Replacements in a nanobody modeled against a wheat pentacotripeptide-repeat region

The target was the pentacotripeptide-repeat region of a PRORP domain-containing protein from Triticum aestivum.

Target sequence: MMEHNGLTPDEQSYTVLTGALCKAGRREEAYSFLVRKGVPLTKIQYTTLIDGFSKAGNSDIAAALIESMVSEGCTPDKYTYSVLLHALCKQKKLREAFPILDQMTQRGIKCTTVAYTTLMNEMLREGKEDRAKRMFDEMVS

Starting nanobody, numbered sequentially along the chain: EVQLVESGGGLVQTGDSLRLSCAASGSTFDYGNFAWFRQAPGKQRELVARVGPFGVTKYADFAKVRFTISRDTAKQTVYLQMSSLRPEDTAVYYCAVGYYLQEYWGQGTQVTVSS

Structure prediction before any mutation:
Amino acid sequence: MMEHNGLTPDEQSYTVLTGALCKAGRREEAYSFLVRKGVPLTKIQYTTLIDGFSKAGNSDIAAALIESMVSEGCTPDKYTYSVLLHALCKQKKLREAFPILDQMTQRGIKCTTVAYTTLMNEMLREGKEDRAKRMFDEMVS
Amino acid sequence: EVQLVESGGGLVQTGDSLRLSCAASGSTFDYGNFAWFRQAPGKQRELVARVGPFGVTKYADFAKVRFTISRDTAKQTVYLQMSSLRPEDTAVYYCAVGYYLQEYWGQGTQVTVSS
Repeated sequence: MMEHNGLTPDEQSYTVLTGALCKAGRREEAYSFLVRKGVPLTKIQYTTLIDGFSKAGNSDIAAALIESMVSEGCTPDKYTYSVLLHALCKQKKLREAFPILDQMTQRGIKCTTVAYTTLMNEMLREGKEDRAKRMFDEMVS
Repeated sequence: EVQLVESGGGLVQTGDSLRLSCAASGSTFDYGNFAWFRQAPGKQRELVARVGPFGVTKYADFAKVRFTISRDTAKQTVYLQMSSLRPEDTAVYYCAVGYYLQEYWGQGTQVTVSS
């Protein structure tokens, strides 16, 4: 006879459902689901939420979540930063992108080529040629 | 843009309780990591407590037993419940939140605890 005390949600279960909810466009439910966890989120769980909100155009929320991630001692990776930067560019929020790019530079993390190209294009559209030139130099170095 | 307004400070006696409020505006309230800091005259500003969006709290050692940080999403407000107040708790109390890797501060509310 196999007896179980019932399954408790584990980190894998939280991660799988969070990902599924974000893919279904239900990122606020994914957020609420993780709030019930009551303990710190893993790097993967943070990144999944940040990706979901970023791709939905909720860059303010994604930025707030990356702040929480950092303040809890969970280090964002190149992918997490790049997804947020891309979303900010799509929303024409270059002013908000610069502090994030500066942090990546201080941490020795390079953006993806796509993120660099997107940022440079937006800087040129806004007449910020010197900044775009600096970014190109950083990309090829 | 985030705006923070503290309230609830005042003059109280040793042993009293006091609840500080931090009203926050902005669509990112639910997802923010909020903190209370304090600065006594002649001292450096120090962390009192913080609360993240997922319910994780952190307290300075002096606050662990006597203070409770909480957040009310419906009112977009963060609270600091202080009990068993002592003269050494006299300080300006500041609310803070992180936004785009910058920290935003309120103007502060004075708490004065007399003997």

All structures and changes in binding were computed predictions, not measurements.

The first mutant combined Y99N and Y100E in CDR3, and its predicted binding outlook was negative relative to the starting design. Both tyrosines had hydrogen-bonded to target Asp60, and Tyr100 had also rested against target Ala63, Leu88 and Glu96. The mutant could not be placed reliably on the target. Losing the rings and bringing a carboxylate near acidic residues were both plausible causes. The starting design remained the template.

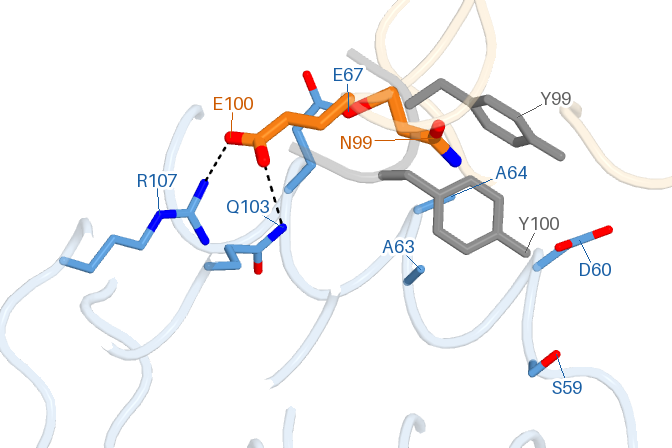
Y99N and Y100E near target Asp60, Ala63 and Glu67, with old side chains in gray, new ones in orange and target residues in blue. Each close-up shows one of several predicted models, with close polar atoms joined by dashes; the description keeps to bonds found in a majority of the models.

V56I in CDR2, together with Y100N, was predicted to make the nanobody bind better. Val56 had touched target Pro40, and the larger isoleucine also reached Val39 and Glu72. Asn100 still lay against target Asp60 but gave up the tyrosine's hydrogen bond and other contacts, while binder Leu101 picked up target Ala63. The wider reach of Ile56 may have offset that loss, although neither replacement was tested alone. Both were carried into the template.

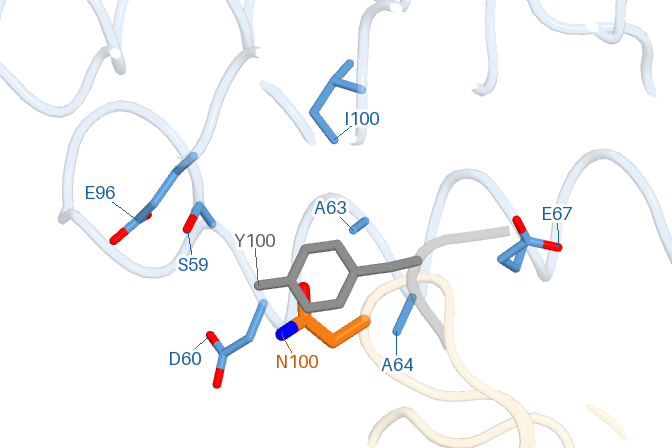
Y100N beside target Asp60, Ala63 and Glu96.

With the CDR2 replacements P53L and I56K, modeled binding deteriorated sharply versus the template. Pro53 had sat against target Tyr31 and Ser68, with a backbone hydrogen bond to that tyrosine, and Ile56 had covered target Val39, Pro40 and Glu72. No dependable complex emerged. Removing proline may have loosened the loop, and lysine may have suited the partly nonpolar patch poorly. Neither was kept.

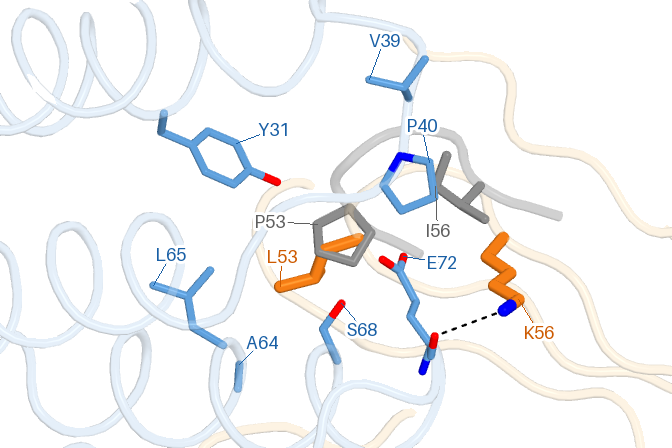
P53L and I56K among target Tyr31, Val39, Pro40, Ser68 and Glu72.

Predicted affinity for the mutant carrying Y31R in CDR1 and L101G in CDR3 fell steeply. Binder Tyr31 had nestled against the target's Tyr31, Phe53 and Ile61, and binder Leu101 against target Ala63, Glu67, Pro99 and Ile100. The mutant's position on the target was uncertain. It had probably lost hydrophobic burial in both loops, with a charge introduced at one site and the side chain deleted at the other. The template was unchanged.

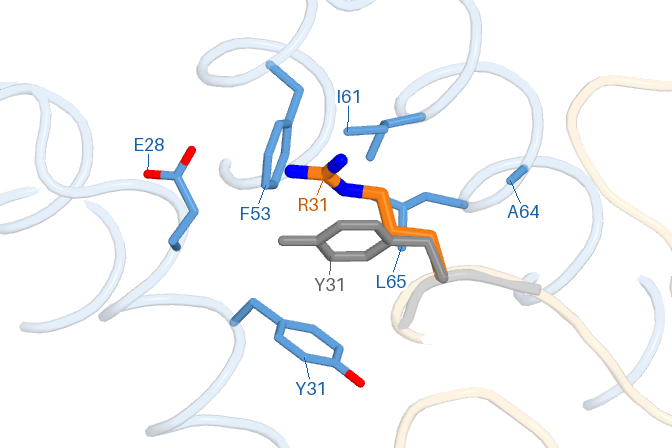
Y31R, overlaid on the template's pose, near target Tyr31, Phe53 and Ile61.

When Y31N was modeled alone, the complex was strongly destabilized, and no reliable binding mode was found. A short polar amide presumably could not replace the ring against target Tyr31, Phe53 and Ile61. This template appeared to depend on that aromatic contact, and the tyrosine stayed.

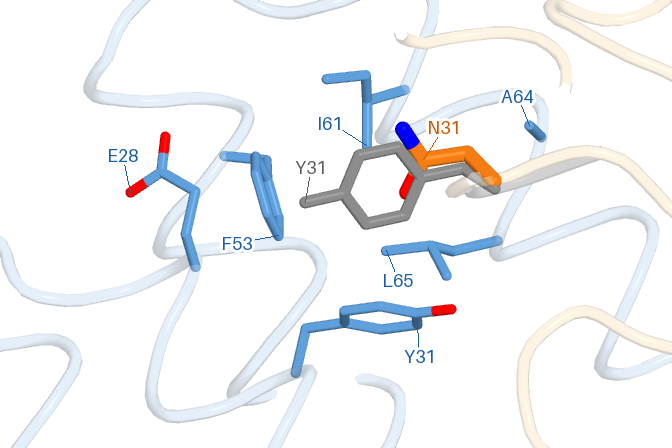
Y31N, overlaid on the template's pose, near target Tyr31, Phe53 and Ile61.

With N33D in CDR1 and Y99R in CDR3, the nanobody was predicted to underperform the template by a wide margin. Asn33 had hydrogen-bonded to target Ser68 and the Ala64 backbone while lying against Glu67. Tyr99 had hydrogen-bonded to target Asp60 and touched Ala64. The mutant gave no trustworthy pose. Aspartate lacks the amide's hydrogen-bond donor and might have been repelled by Glu67, but its effect could not be separated from the arginine's. Both were dropped.

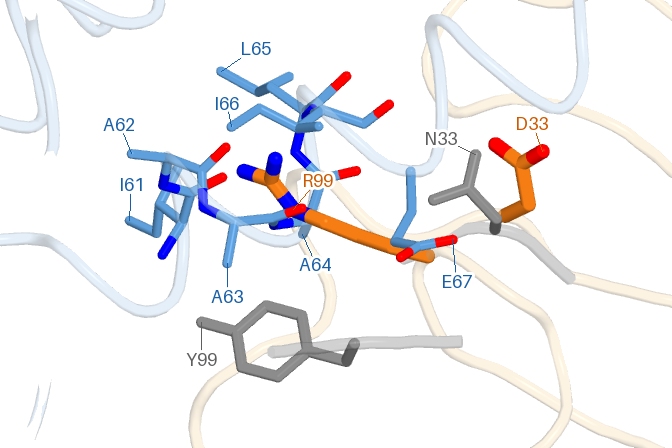
N33D and Y99R, overlaid on the template's pose, near target Ala63, Ala64 and Glu67.

For G32H in CDR1 with R50K in CDR2, the predicted outlook was positive. Gly32 had made no consistent contact, whereas histidine reached target Ala64. Arg50 had only grazed target Ser71, whereas lysine hydrogen-bonded to its backbone. The nanobody also shifted: its Thr28 gained target Asp60 and Ile61, and its Tyr31 gained Leu65. Hydrogen bonds from binder Asn33 to the Ala64 backbone and from Tyr99 to Asp60 were lost, as was the Ile56 contact with Glu72. The benefit could have come from either replacement or the new seating, and the pair joined the template.

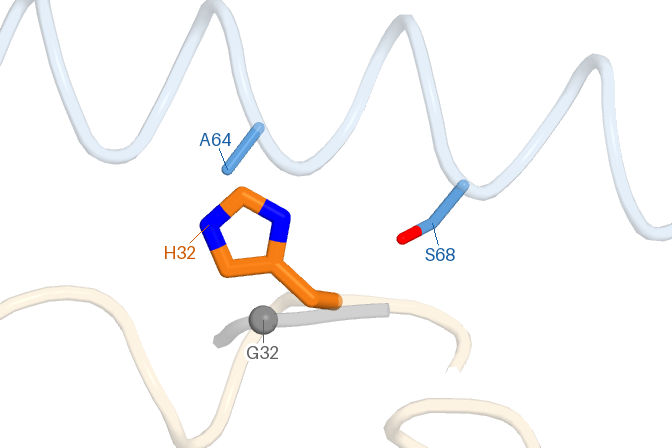
G32H beside target Ala64 and Ser68.

K50L was predicted to make the nanobody bind far worse, and the complex could no longer be modeled with confidence. A leucine side chain cannot donate the hydrogen bond that lysine had made to the target Ser71 backbone, which suggested that this site needed a long polar residue. Lys50 was retained.

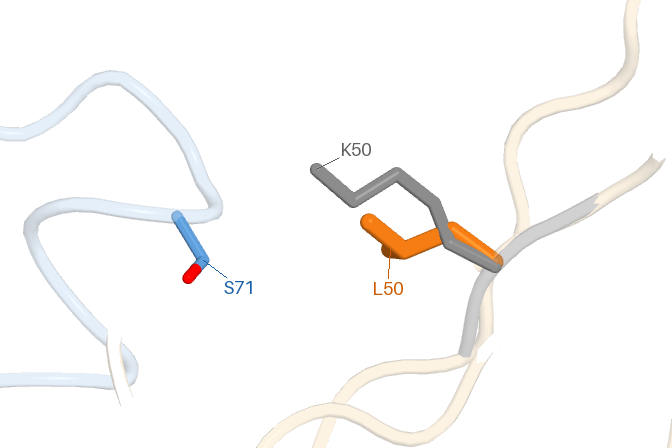
K50L, overlaid on the template's pose, beside target Ser71.

With N100Y, which restored the original tyrosine, computed binding improved over the template. Asn100 had by then no stable contact. The ring spread across target Ser59, Asp60, Ala63, Leu88 and Glu96, and the residue hydrogen-bonded to the Asp60 backbone. As the pose moved, binder Asn33 regained the Ala64 backbone, Ile56 regained Glu72 and Leu101 met Glu67, while binder Thr28 and Tyr31 lost some contacts. This single replacement suggested that the site rewarded a broad ring with a polar tip, and that the earlier Y100N had merely been tolerated. Tyr100 went into the template.

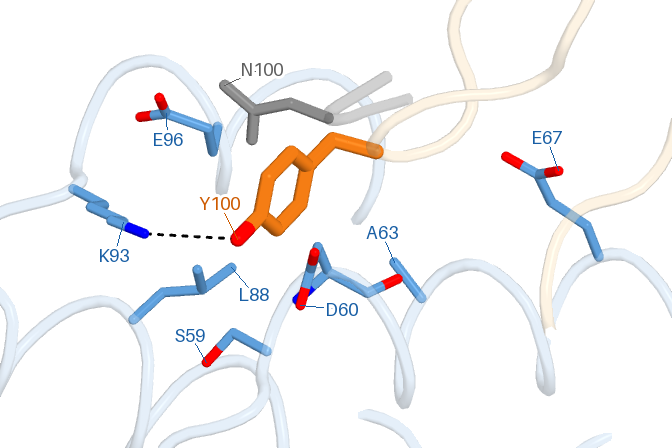
N100Y among target Ser59, Asp60, Ala63, Leu88 and Glu96, with the previous binder overlaid on the new pose.

Predicted affinity for the Y99R and Y100T mutant dropped substantially. Tyr99 had touched target Asp60, but arginine lay along Ala63, Ala64 and Glu67 without forming a salt bridge. Thr100 held none of the tyrosine's contacts. Binder Asn33 also lost its hydrogen bonds to target Ala64 and Ser68, and added contacts from binder Pro53 and Phe54 evidently did not compensate. Vacating the Tyr100 site was a likely contributor. The template kept both tyrosines.

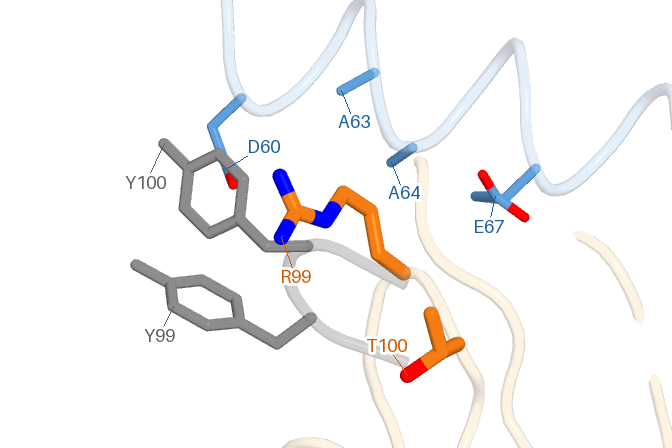
Y99R and Y100T near target Asp60, Ala63, Ala64 and Glu67, with the previous binder overlaid on the new pose.

When T28I in CDR1 was modeled, the complex was about as stable as before. Threonine had rested against target Ile61, while isoleucine only brushed Asp60, and binder Leu101 lost a backbone hydrogen bond to target Glu67. Position 28 seemed peripheral, with little to gain from added hydrophobicity. The replacement was not adopted.

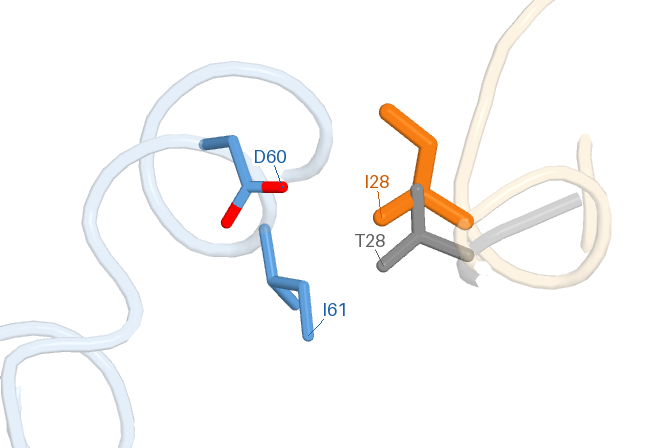
T28I beside target Asp60 and Ile61.

With N33R and F54I in place, the nanobody fell short of the template in the prediction. Arg33 formed a salt bridge with target Glu67, touched Ser71 and bonded to Ser68 through its backbone, but lacked the asparagine's bond to Ala64. In CDR2, Phe54 had filled a hydrophobic patch of target Tyr31, Leu34, Val35, Leu41, Tyr46 and Leu65, whereas isoleucine reached only Val35 and Pro40. Binder Tyr100 also lost some contact, while binder Tyr31 and Lys50 gained some. The lost aromatic burial may have outweighed the salt bridge, and neither replacement was kept.

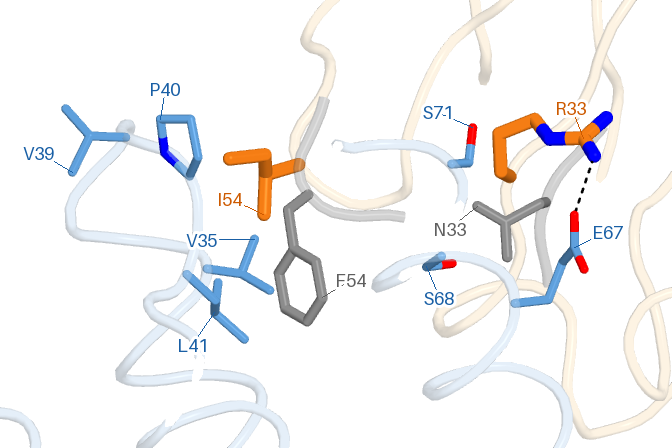
N33R and F54I near target Val35, Pro40, Glu67, Ser68 and Ser71.

Y31N, now paired with G52L in CDR2, had a positive predicted outlook. Asn31 left the target's Tyr31 and Phe53, stayed against Ile61, and gained contact and a hydrogen bond with Asp60. Leu52 only skimmed target Tyr31 and Ser68, where glycine had made no lasting contact. The pose shifted, giving binder Asn33 a hydrogen bond to target Glu67 and Lys50 one to Ser71, while binder Thr28, Asp30 and His32 lost contacts. Binder Phe54 now occupied the target patch that binder Tyr31 had vacated. That rearrangement may explain why an asparagine that had scored so poorly alone on an earlier template was acceptable here, though the role of Leu52 was not isolated. Both entered the template.

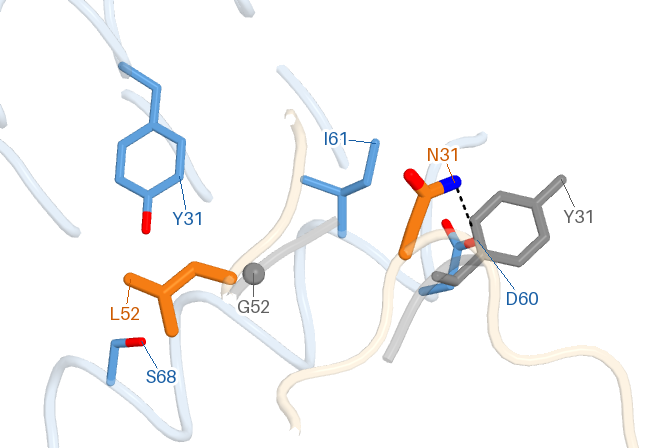
Y31N and G52L near target Tyr31, Asp60, Ile61 and Ser68, with the previous binder overlaid on the new pose.

N31Y with Q102L in CDR3 was predicted to weaken binding greatly. Asn31 had hydrogen-bonded to target Asp60, and Gln102 had leaned against target Pro99. The mutant had no well-defined placement. A restored tyrosine might have competed with binder Phe54 for the same patch, but this pair could not show which replacement was responsible. The template stood.

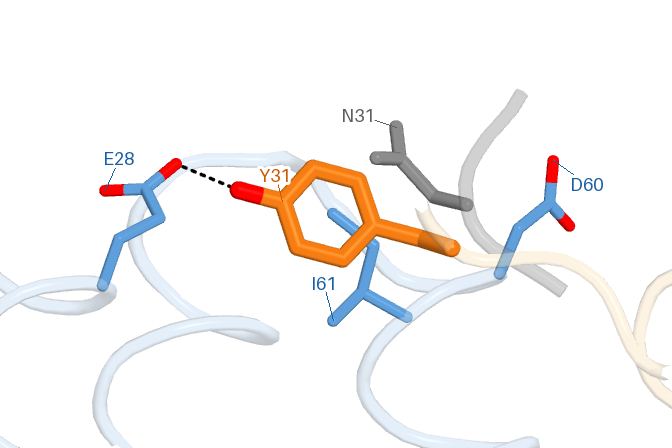
N31Y near target Glu28, Asp60 and Ile61.

With N31L and L101N, modeled binding declined severely, again without a credible pose. Leucine at 31 could not supply the amide's hydrogen bond to target Asp60. Leu101 had been tucked among target Ala63, Ile66, Glu67, Tyr81 and Ile100, with backbone hydrogen bonds to Glu67 and Gln103, and asparagine was probably too polar for that largely nonpolar site. Either change could have caused the decline, and both were discarded.

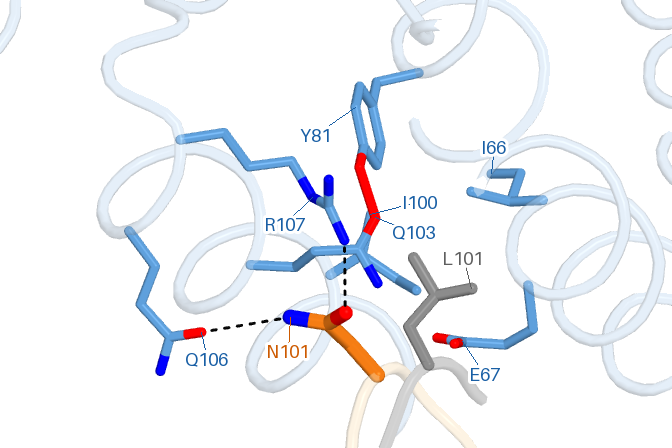
L101N among target Ile66, Glu67, Tyr81, Ile100 and Gln103.

Predicted affinity for Q102L alone went down sharply, and the binding mode was unresolved. The glutamine's modest contact with target Pro99 did not explain so large an effect. This replacement was enough to account for the earlier result with N31Y, leaving the effect of that tyrosine unknown. Gln102 was retained.

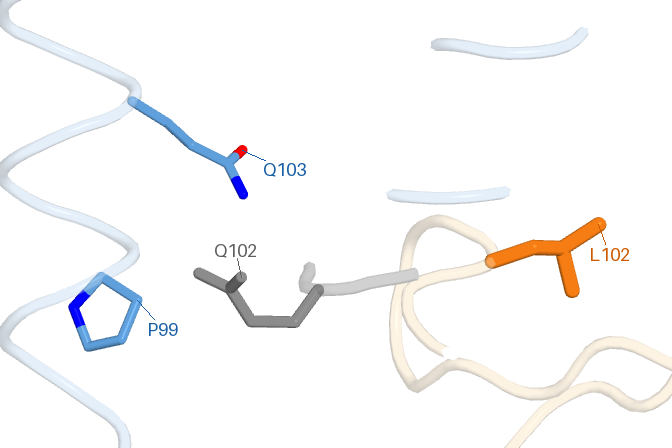
Q102L, overlaid on the template's pose, near target Pro99 and Gln103.

When Y100W and L101W were modeled together, the complex was destabilized. Trp100 kept the tyrosine's neighbors and added target Ile100 and a hydrogen bond to Asp60. Trp101 kept the leucine's neighbors, added contact with target Pro99 and Gln103 and bonded to the Ala63 backbone, but lost the backbone bond to Gln103. Elsewhere, binder Asn31 let go of target Asp60, and Tyr99 lost its hydrogen bond to Glu96. The bulkier rings may have gained local contact by displacing nearby polar interactions. Neither was carried forward.

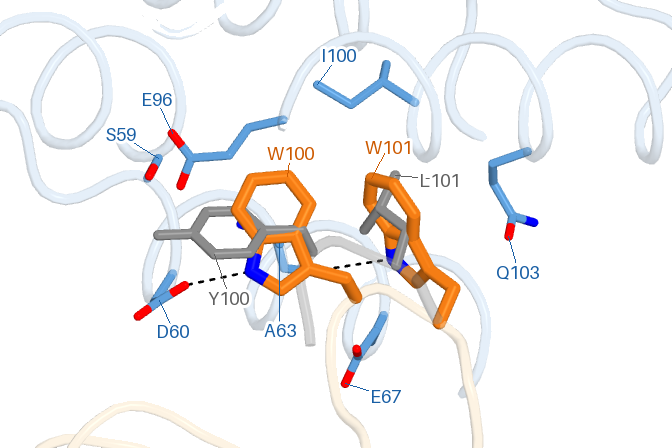
Y100W and L101W among target Asp60, Ala63, Glu67, Glu96, Ile100 and Gln103.

The best design overall was the template carrying Y31N, G32H, R50K, G52L and V56I. It was predicted to bind far better than the starting nanobody, with a confidently modeled interface.

Final sequence: EVQLVESGGGLVQTGDSLRLSCAASGSTFDNHNFAWFRQAPGKQRELVAKVLPFGITKYADFAKVRFTISRDTAKQTVYLQMSSLRPEDTAVYYCAVGYYLQEYWGQGTQVTVSS

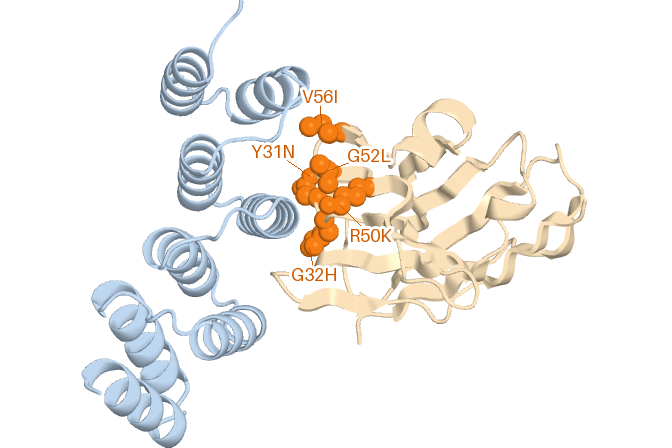
The final complex, with the target in pale blue, the binder in pale orange and side chains that differ from the start as orange spheres.

Against this target, the predictions favored hydrophobic anchors in CDR2 and CDR3, supported by polar contacts along the helical surface. In CDR3, that meant tyrosine at 100 across target Ser59, Asp60, Ala63, Leu88 and Glu96, and leucine at 101 against Ala63, Ile66, Tyr81 and Ile100. Binder Tyr99 bonded to target Glu96, and glutamine was preferred to leucine at 102. In CDR2, Phe54 supplied an aromatic ring for target Tyr31, Phe53 and Ile61, Ile56 covered target Tyr31 and Val35, and Pro53 met Ala64.

The favored polar groups were hydrogen-bond donors: binder Asn33 for target Ala64, Glu67 and Ser68, Lys50 for Ser71, and Asn31 for Asp60, with the unchanged Lys58 forming a salt bridge to Glu72. Position 31 depended on the pose, and asparagine was favored only in a design where Phe54 covered the target's aromatic patch. The predictions argued most directly against leucine at 50 or 102. With less certainty, because the replacements came in pairs, they also disfavored acidic side chains at 33 or 100, shrinking the anchors at 54 or 101, and placing tryptophan at both 100 and 101.